# Side-chain recognition between a minibinder and a bacterial esterase

The starting design is a 63-residue minibinder that lays two helices and a short strand against a bacterial esterase. All structures and outcomes described here come from computation, and none from experiment.

Target sequence: MGKRLAEPVSSERARELRVVGKYRVLFGDCDPMRVMYYGNYFRLFEVGRAELFRQHGHAFVHYIAQGLYLAVIEAQCRYLRPALYDDELEILAGFSEMSGARLRIDYLVRKSGGERVATGFTWHAVVNEQGRPVRLPQELRALLRHLLPASVAEGEDASD

Starting binder sequence: MTIEEKIKDYREILIDIYIDTLGMSKEDAEKSVQKNSDYYVQVFHKAEENKGKDTVTVKMFDN

Computed backbone of the complex, before any changes:
């Protein structure tokens, strides 16, 4: 594996993301001080990721029917401002890069009034029923090449 | 709440979302969550380890 720096989501990148979902912070999401647990932000990213795929016509159920699953290789959350019990949050997400047999998704979580709460990213591989990494499905690679600029769409075909 | 209880709740909420929002069968939702089981454990351990810091990073494989 290369020493590719895991670049944070910049403020400019965050402006490019689109709302894919909404979430109201529940009491069970929070510590006794009514502040959302740090770990639960990664669940918001996962909800956003699932909705991102669905909205592009690539719902997870489509891939699961083929025995394919999206595994997390790396995840990062940057905490800007706490989310509190009963806050209404927007989850923004977008595909950001395809490199080798991997893809990156960027996230922004913000309050409904626009205040940014967290940013983050995840890197993924596709795995089969045995948990082994496989090539990104051809239709997913085609989607990503269509959505991403050439400079960040260096999938398996770019290595040819 | 213990870390184990937080992880259990996280998984249960995810399974419910997969079923209710994404239209998965219960079997498929549980299998999908199971495929990332180690990730959810690492998320909560890393979150606890880094409480109060600006950033949490979870790496599932040695880079």
């Amino acid at each position: 594996m290369g020493k590719r720096l895991a670049e944070p989501v910049s403020s400019e990148r965050a402006r490019e993301l689109r709302v894919v979902g909404k979430y109201r912070v529940l009491f069970g999401d929070c510590d006794p001080m009514r502040v959302m647990y740090y770990g639960n932000y990664f669940r918001l990213f996962e909800v956003g990721r699932a909705e991102l795929f669905r909205q592009h016509g690539h719902a997870f159920v489509h891939y699961i029917a083929q025995g394919l699953y999206l595994a997390v290789i790396e995840a990062q959350c940057r905490y800007l401002r706490p989310a509190l019990y009963d806050d209404e949050l927007e989850i923004l997400a977008g595909f950001s890069e395809m490199s080798g047999a991997r893809l990156r998704i960027d996230y922004l979580v913000r309050k409904s009034g626009g205040e940014r709460v967290a940013t983050g990213f995840t890197w993924h591989a596709v795995v089969n029923e045995q948990g082994r990494p496989v090539r990104l499905p051809q239709e997913l690679r085609a989607l990503l090449r269509h959505l991403l600029p050439a400079s960040v769409a260096e999938g398996e075909d770019a290595s040819d | 709440m213990t870390i184990e209880e937080k992880i259990k709740d996280y998984r249960e909420i995810l399974i419910d979302i997969y079923i209710d929002t994404l239209g998965m069968s219960k079997e498929d939702a549980e299998k999908s969550v199971q495929k990332n089981s180690d990730y959810y454990v690492q998320v909560f351990h890393k979150a606890e380890e880094n409480k109060g810091k600006d950033t949490v990073t979870v790496k599932m494989f040695d880079n």

The binder's first helix follows the target helix bearing R43, E46 and A50. Its second helix runs from target I64 and Y69 across to Y38, and its strand pairs, backbone to backbone, with the target strand between I73 and Y79. Each step makes one edit to the template, meaning the best design so far.

## 1. A47→V

A47→V, in the binder's second helix, is predicted to be advantageous. Alanine touches target Y38, whereas valine reaches Y37 as well. Binder F44 also gains contact with target Y37 and binder E48 hydrogen-bonds to it, while the backbone of binder K53 loses its bond to target Y38. The larger nonpolar group probably fits this aromatic patch better. The variant becomes the template.

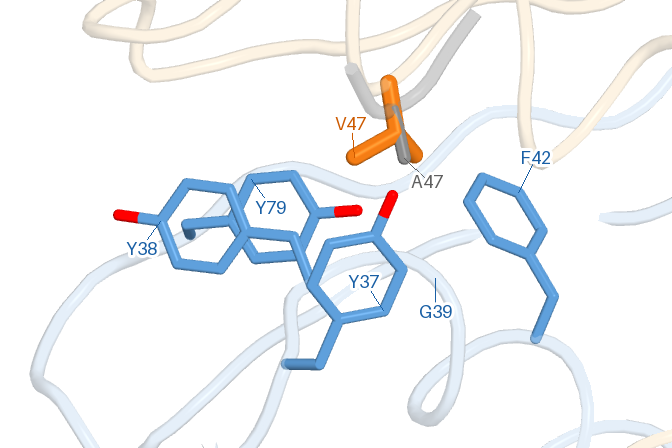
A47→V beside target Y37 and Y38, with the old side chain in gray, the new one in orange and target residues in blue. In every panel, a dashed line is a polar contact in that particular model; the text follows the consensus of the predictions, so the two can differ.

## 2. K6→R

In the first helix, K6→R is predicted to be tolerated, with no clear gain or loss. Arginine rests against target Y37 as lysine does, and binder Y10 picks up contact with target N40. These long, positively charged side chains appear interchangeable here, and the template keeps lysine.

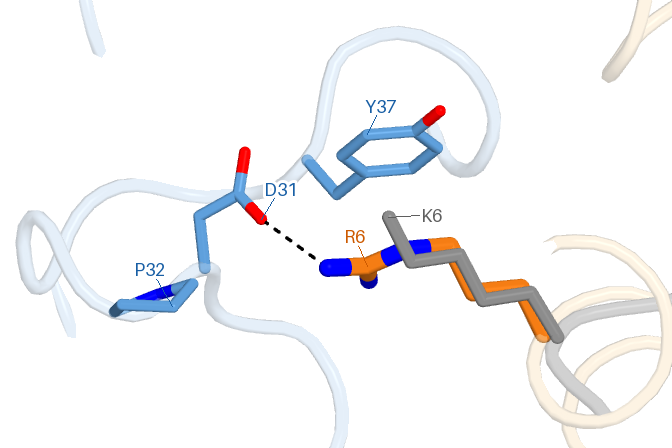
K6→R with target D31, P32 and Y37.

## 3. Y39→Q

Y39→Q, in the second helix, is expected to hurt severely. The tyrosine lies against target V72 and A75, and with glutamine the binder has no reliably predicted placement. A flexible amide is plausibly a poor substitute for a broad ring over these nonpolar residues.

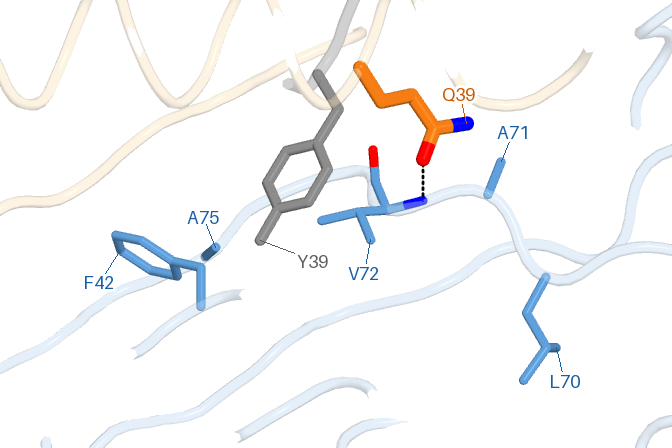
Y39→Q near target F42, V72 and A75.

## 4. K59→M

The strand edit K59→M underperforms in silico by a wide margin. Lysine sits against target E74, while the methionine variant cannot be positioned with confidence. Methionine offers similar length without the charge, so attraction to the acidic neighbor may matter, although the template shows no salt bridge there.

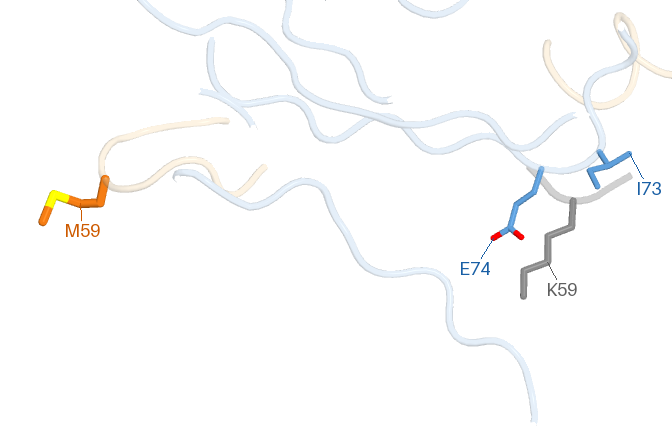
K59→M, laid onto the template's pose, beside target I73 and E74.

## 5. K6→E

With K6→E in its first helix, the design is predicted to bind far more weakly. Glutamate only grazes target Y37, and binder V43 loses contact with target G39. Since arginine is tolerated, the position seems to call for length, positive charge or both, features that suit the face of an aromatic ring.

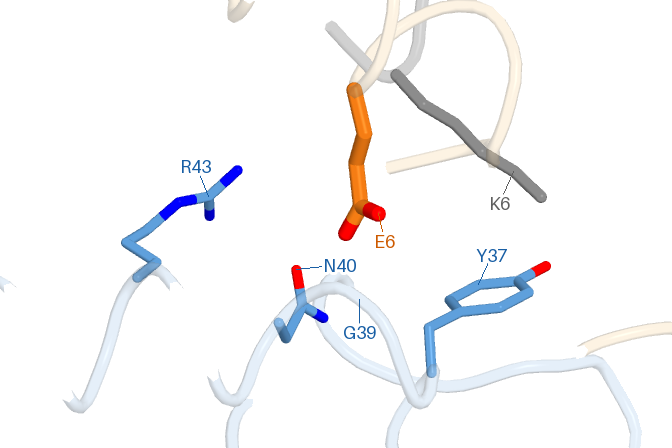
K6→E with target Y37, G39, N40 and R43.

## 6. V47→T

V47→T, in the second helix, is predicted to be highly damaging. Valine meets target Y37 and Y38, but with threonine the arrangement of the complex becomes uncertain. Threonine has nearly the same shape, with a hydroxyl replacing a methyl. Read alongside alanine, this suggests that added bulk helps here when it is nonpolar.

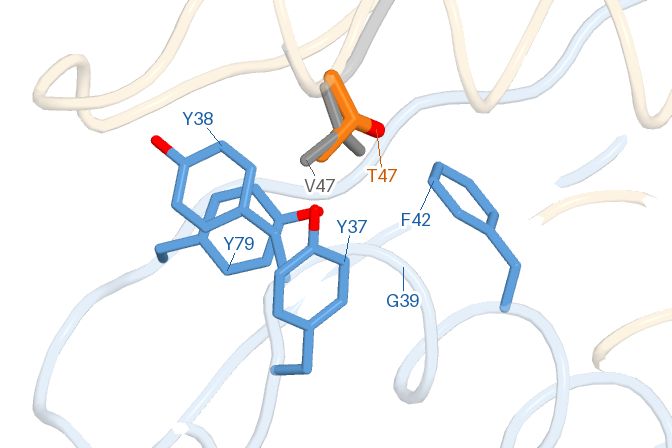
V47→T among target Y37, Y38, F42 and Y79.

## 7. Y39→N

Y39→N, also in the second helix, greatly underperforms in silico. Once the ring covering target V72 and A75 is gone, no dependable binding geometry emerges. Asparagine and glutamine thus fare alike, supporting the inference that this site needs a large hydrophobic surface.

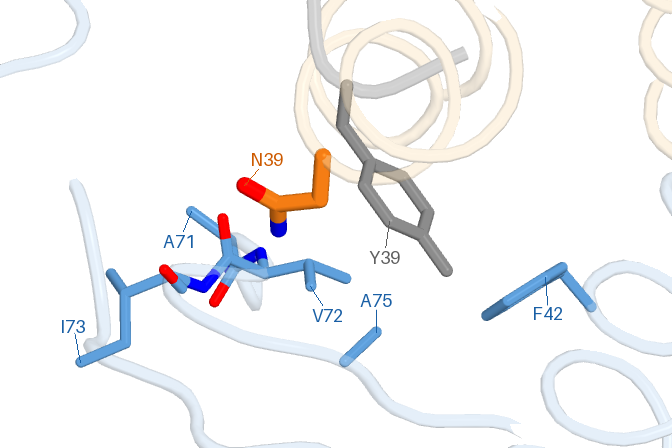
Y39→N, superimposed on the template's pose, near target V72 and A75.

## 8. I13→T

The first-helix edit I13→T is expected to help. Both side chains contact target R43, and binder Y10 gains contact with target N40. That gain also accompanies the neutral K6→R, so the contacts do not readily explain the result. A smaller, more polar residue may simply be a better neighbor for arginine. T13 joins V47 in the template.

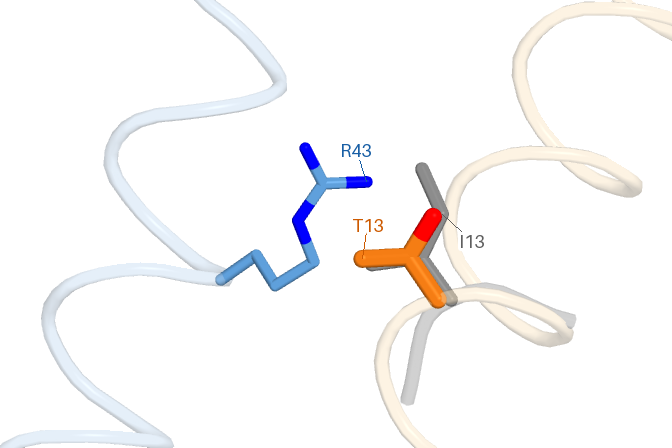
I13→T next to target R43.

## 9. L22→D

At the end of the first helix, L22→D is predicted to be very damaging. Leucine covers target A50, whereas the aspartate variant finds no well-defined position on the target. A carboxylate would probably be costly to strip of water at this nonpolar contact, and nearby target E51 could repel it.

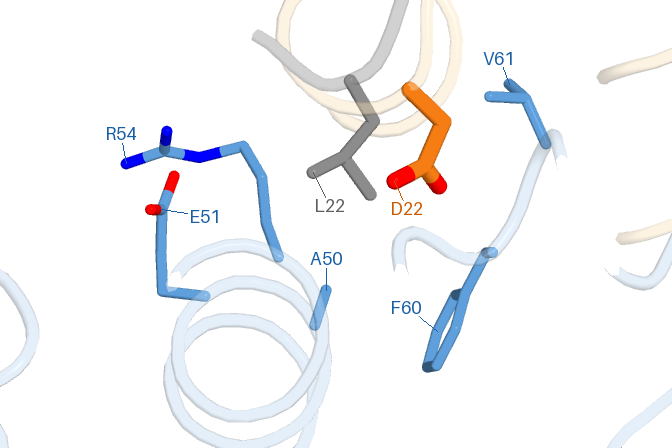
L22→D, overlaid on the template's pose, with target A50, E51 and R54.

## 10. K35→E

A design carrying K35→E in the second helix is predicted to bind more weakly. Lysine lies along target Y69 and E129 and hydrogen-bonds to the E129 backbone. Glutamate retains only the Y69 contact. The likely reason is that it cannot donate that bond and carries the same charge as E129.

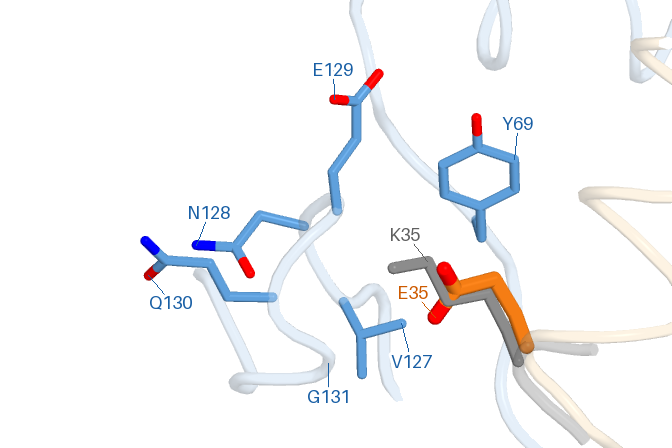
K35→E beside target Y69 and the segment around E129.

## 11. S32→V

S32→V, in the second helix, outperforms the template in silico. Serine scarcely reaches target I64 and Y69, while valine settles against I64, a nonpolar pairing that may account for the gain.

Other contacts shift too. Binder K35 forms a salt bridge with target E129, and binder L22 and T57 meet target E51 and E74, respectively. Binder N36 gives up its hydrogen bonds to the backbone of target L70 and V72. The edit is carried forward with binder T13 and V47.

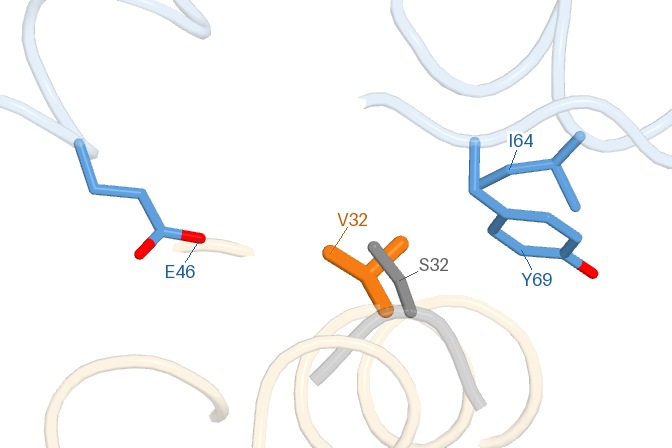
S32→V with target E46, I64 and Y69.

## 12. V58→L

In the strand, V58→L is expected to hurt. Leucine preserves valine's contact with target F42 and its backbone pairing with target A75. Elsewhere, binder Y18 loses target F60 and binder Y39 loses target A75. Binder F44, V47 and E48 recover contacts with target Y37 that have lapsed in the template, and binder D9 moves away from the like-charged target D29, but these changes do not compensate. The longer side chain may nudge its neighbors out of place.

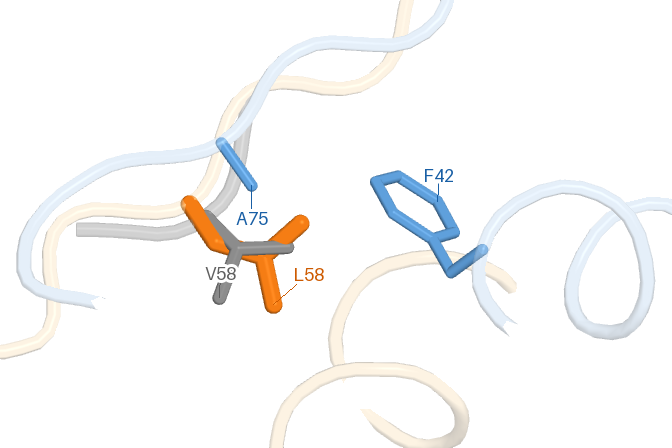
V58→L beside target F42 and A75.

## 13. T55→Y

T55→Y, at the start of the strand, underperforms badly in silico. Threonine rests on target Q76, and the tyrosine variant yields no trustworthy model of the complex. The ring may be too bulky for the site, although there are no reliable contacts to confirm this.

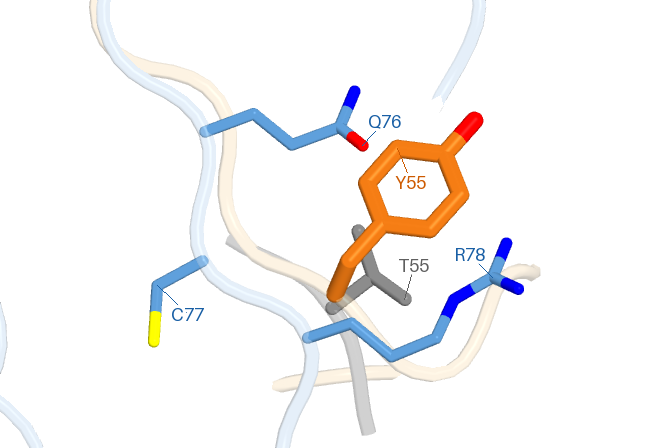
T55→Y alongside target Q76, C77 and R78.

## 14. Y40→F

The second-helix edit Y40→F is predicted to be damaging. Phenylalanine still touches target E46 but lacks the hydroxyl that hydrogen-bonds to it. Binder Y18 also loses its packing against target E46 and F60, and gains elsewhere, including a bond from binder N36 to the target L70 backbone, do not make up the difference. Because only the hydroxyl is removed, its bond to the carboxylate is probably valuable.

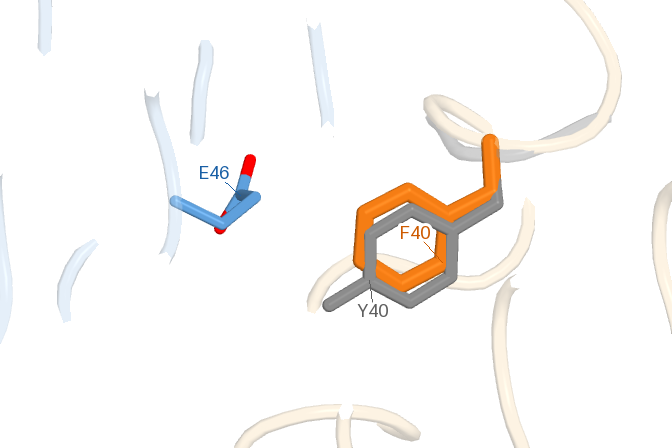
Y40→F next to target E46.

## 15. N36→I

With N36→I in the second helix, the binder is predicted to bind much more weakly. The template's asparagine only brushes target E46, L70, A71 and V72, and isoleucine makes no consistent target contact. Binder Y10 loses target N40 and F42, though binder Y40 gains F42 and binder F44 and V47 gain target Y37. Such light contacts at the edited site hardly explain so large a penalty. Perhaps a branched hydrocarbon fits poorly beside the target's polar backbone groups.

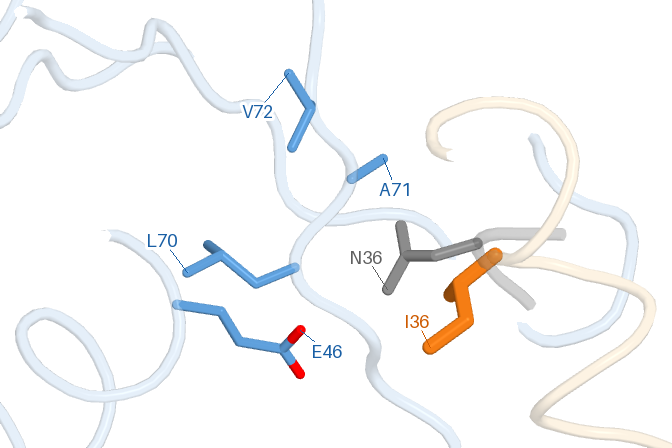
N36→I near target E46, L70, A71 and V72.

## 16. T57→Y

T57→Y, in the middle of the strand, is expected to hurt greatly. Threonine contacts target E74 and hydrogen-bonds to target Q76, while tyrosine leaves the binder's placement in doubt. Its hydroxyl lies much farther from the backbone and probably cannot reproduce that short-range bond.

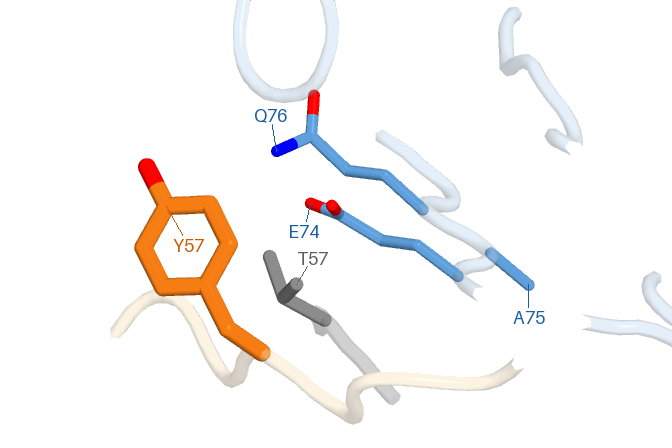
T57→Y, placed on the template's pose, with target E74, A75 and Q76.

## 17. F44→N

In the second helix, F44→N is predicted to be severely damaging. Phenylalanine lies over target G39, and the asparagine variant has no convincing docked arrangement. Glycine's lack of a side chain leaves a surface that a flat ring can cover and a short amide presumably cannot.

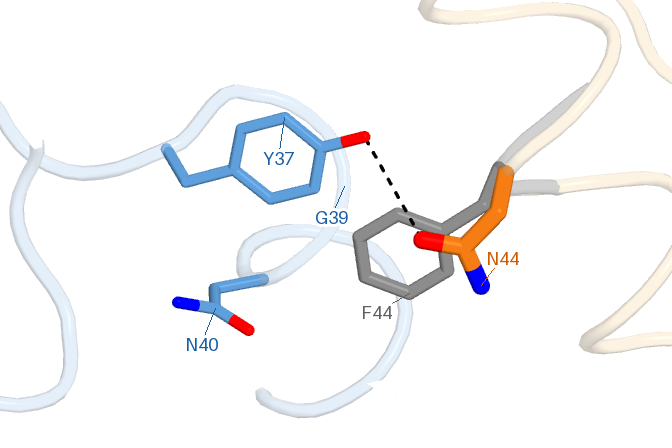
F44→N beside target Y37, G39 and N40.

## The highest-ranked design

The best design is the template from step 11, which combines I13→T, S32→V and A47→V. It far outperforms the starting design in silico, and its interface is predicted with confidence.

Final binder sequence: MTIEEKIKDYRETLIDIYIDTLGMSKEDAEKVVQKNSDYYVQVFHKVEENKGKDTVTVKMFDN

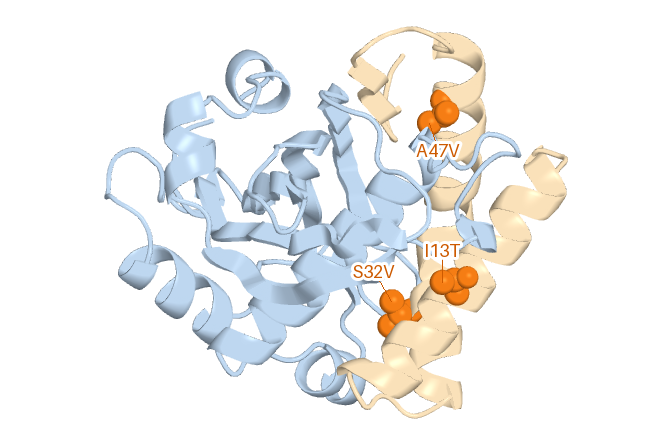
The final complex, with the target in pale blue, the binder in pale orange and the side chains from I13→T, S32→V and A47→V as orange spheres.

## What this target wants from a binder

The predictions favor helices that present well-fitted hydrophobic surfaces: binder L22 on target A50, V32 on target I64, Y39 on target V72 and A75, F44 over target G39, and V47 against target Y38. At each of these positions, the small polar or charged alternatives tried rank lower.

They also favor particular polar groups. Binder Y40 supplies a hydroxyl to target E46, and binder K35 and K59 sit by target E129 and E74. Lysine or arginine suits binder position 6, beside target Y37. Hydrophobicity is no general remedy, since threonine at binder position 13 and asparagine at 36 both rank above isoleucine.

Along the paired strand, the predictions favor the compact, β-branched binder residues T55, T57 and V58. They argue against enlarging those side chains, placing acids at binder positions 6, 22 or 35, and exchanging the binder's rings at 39 and 44 for amides.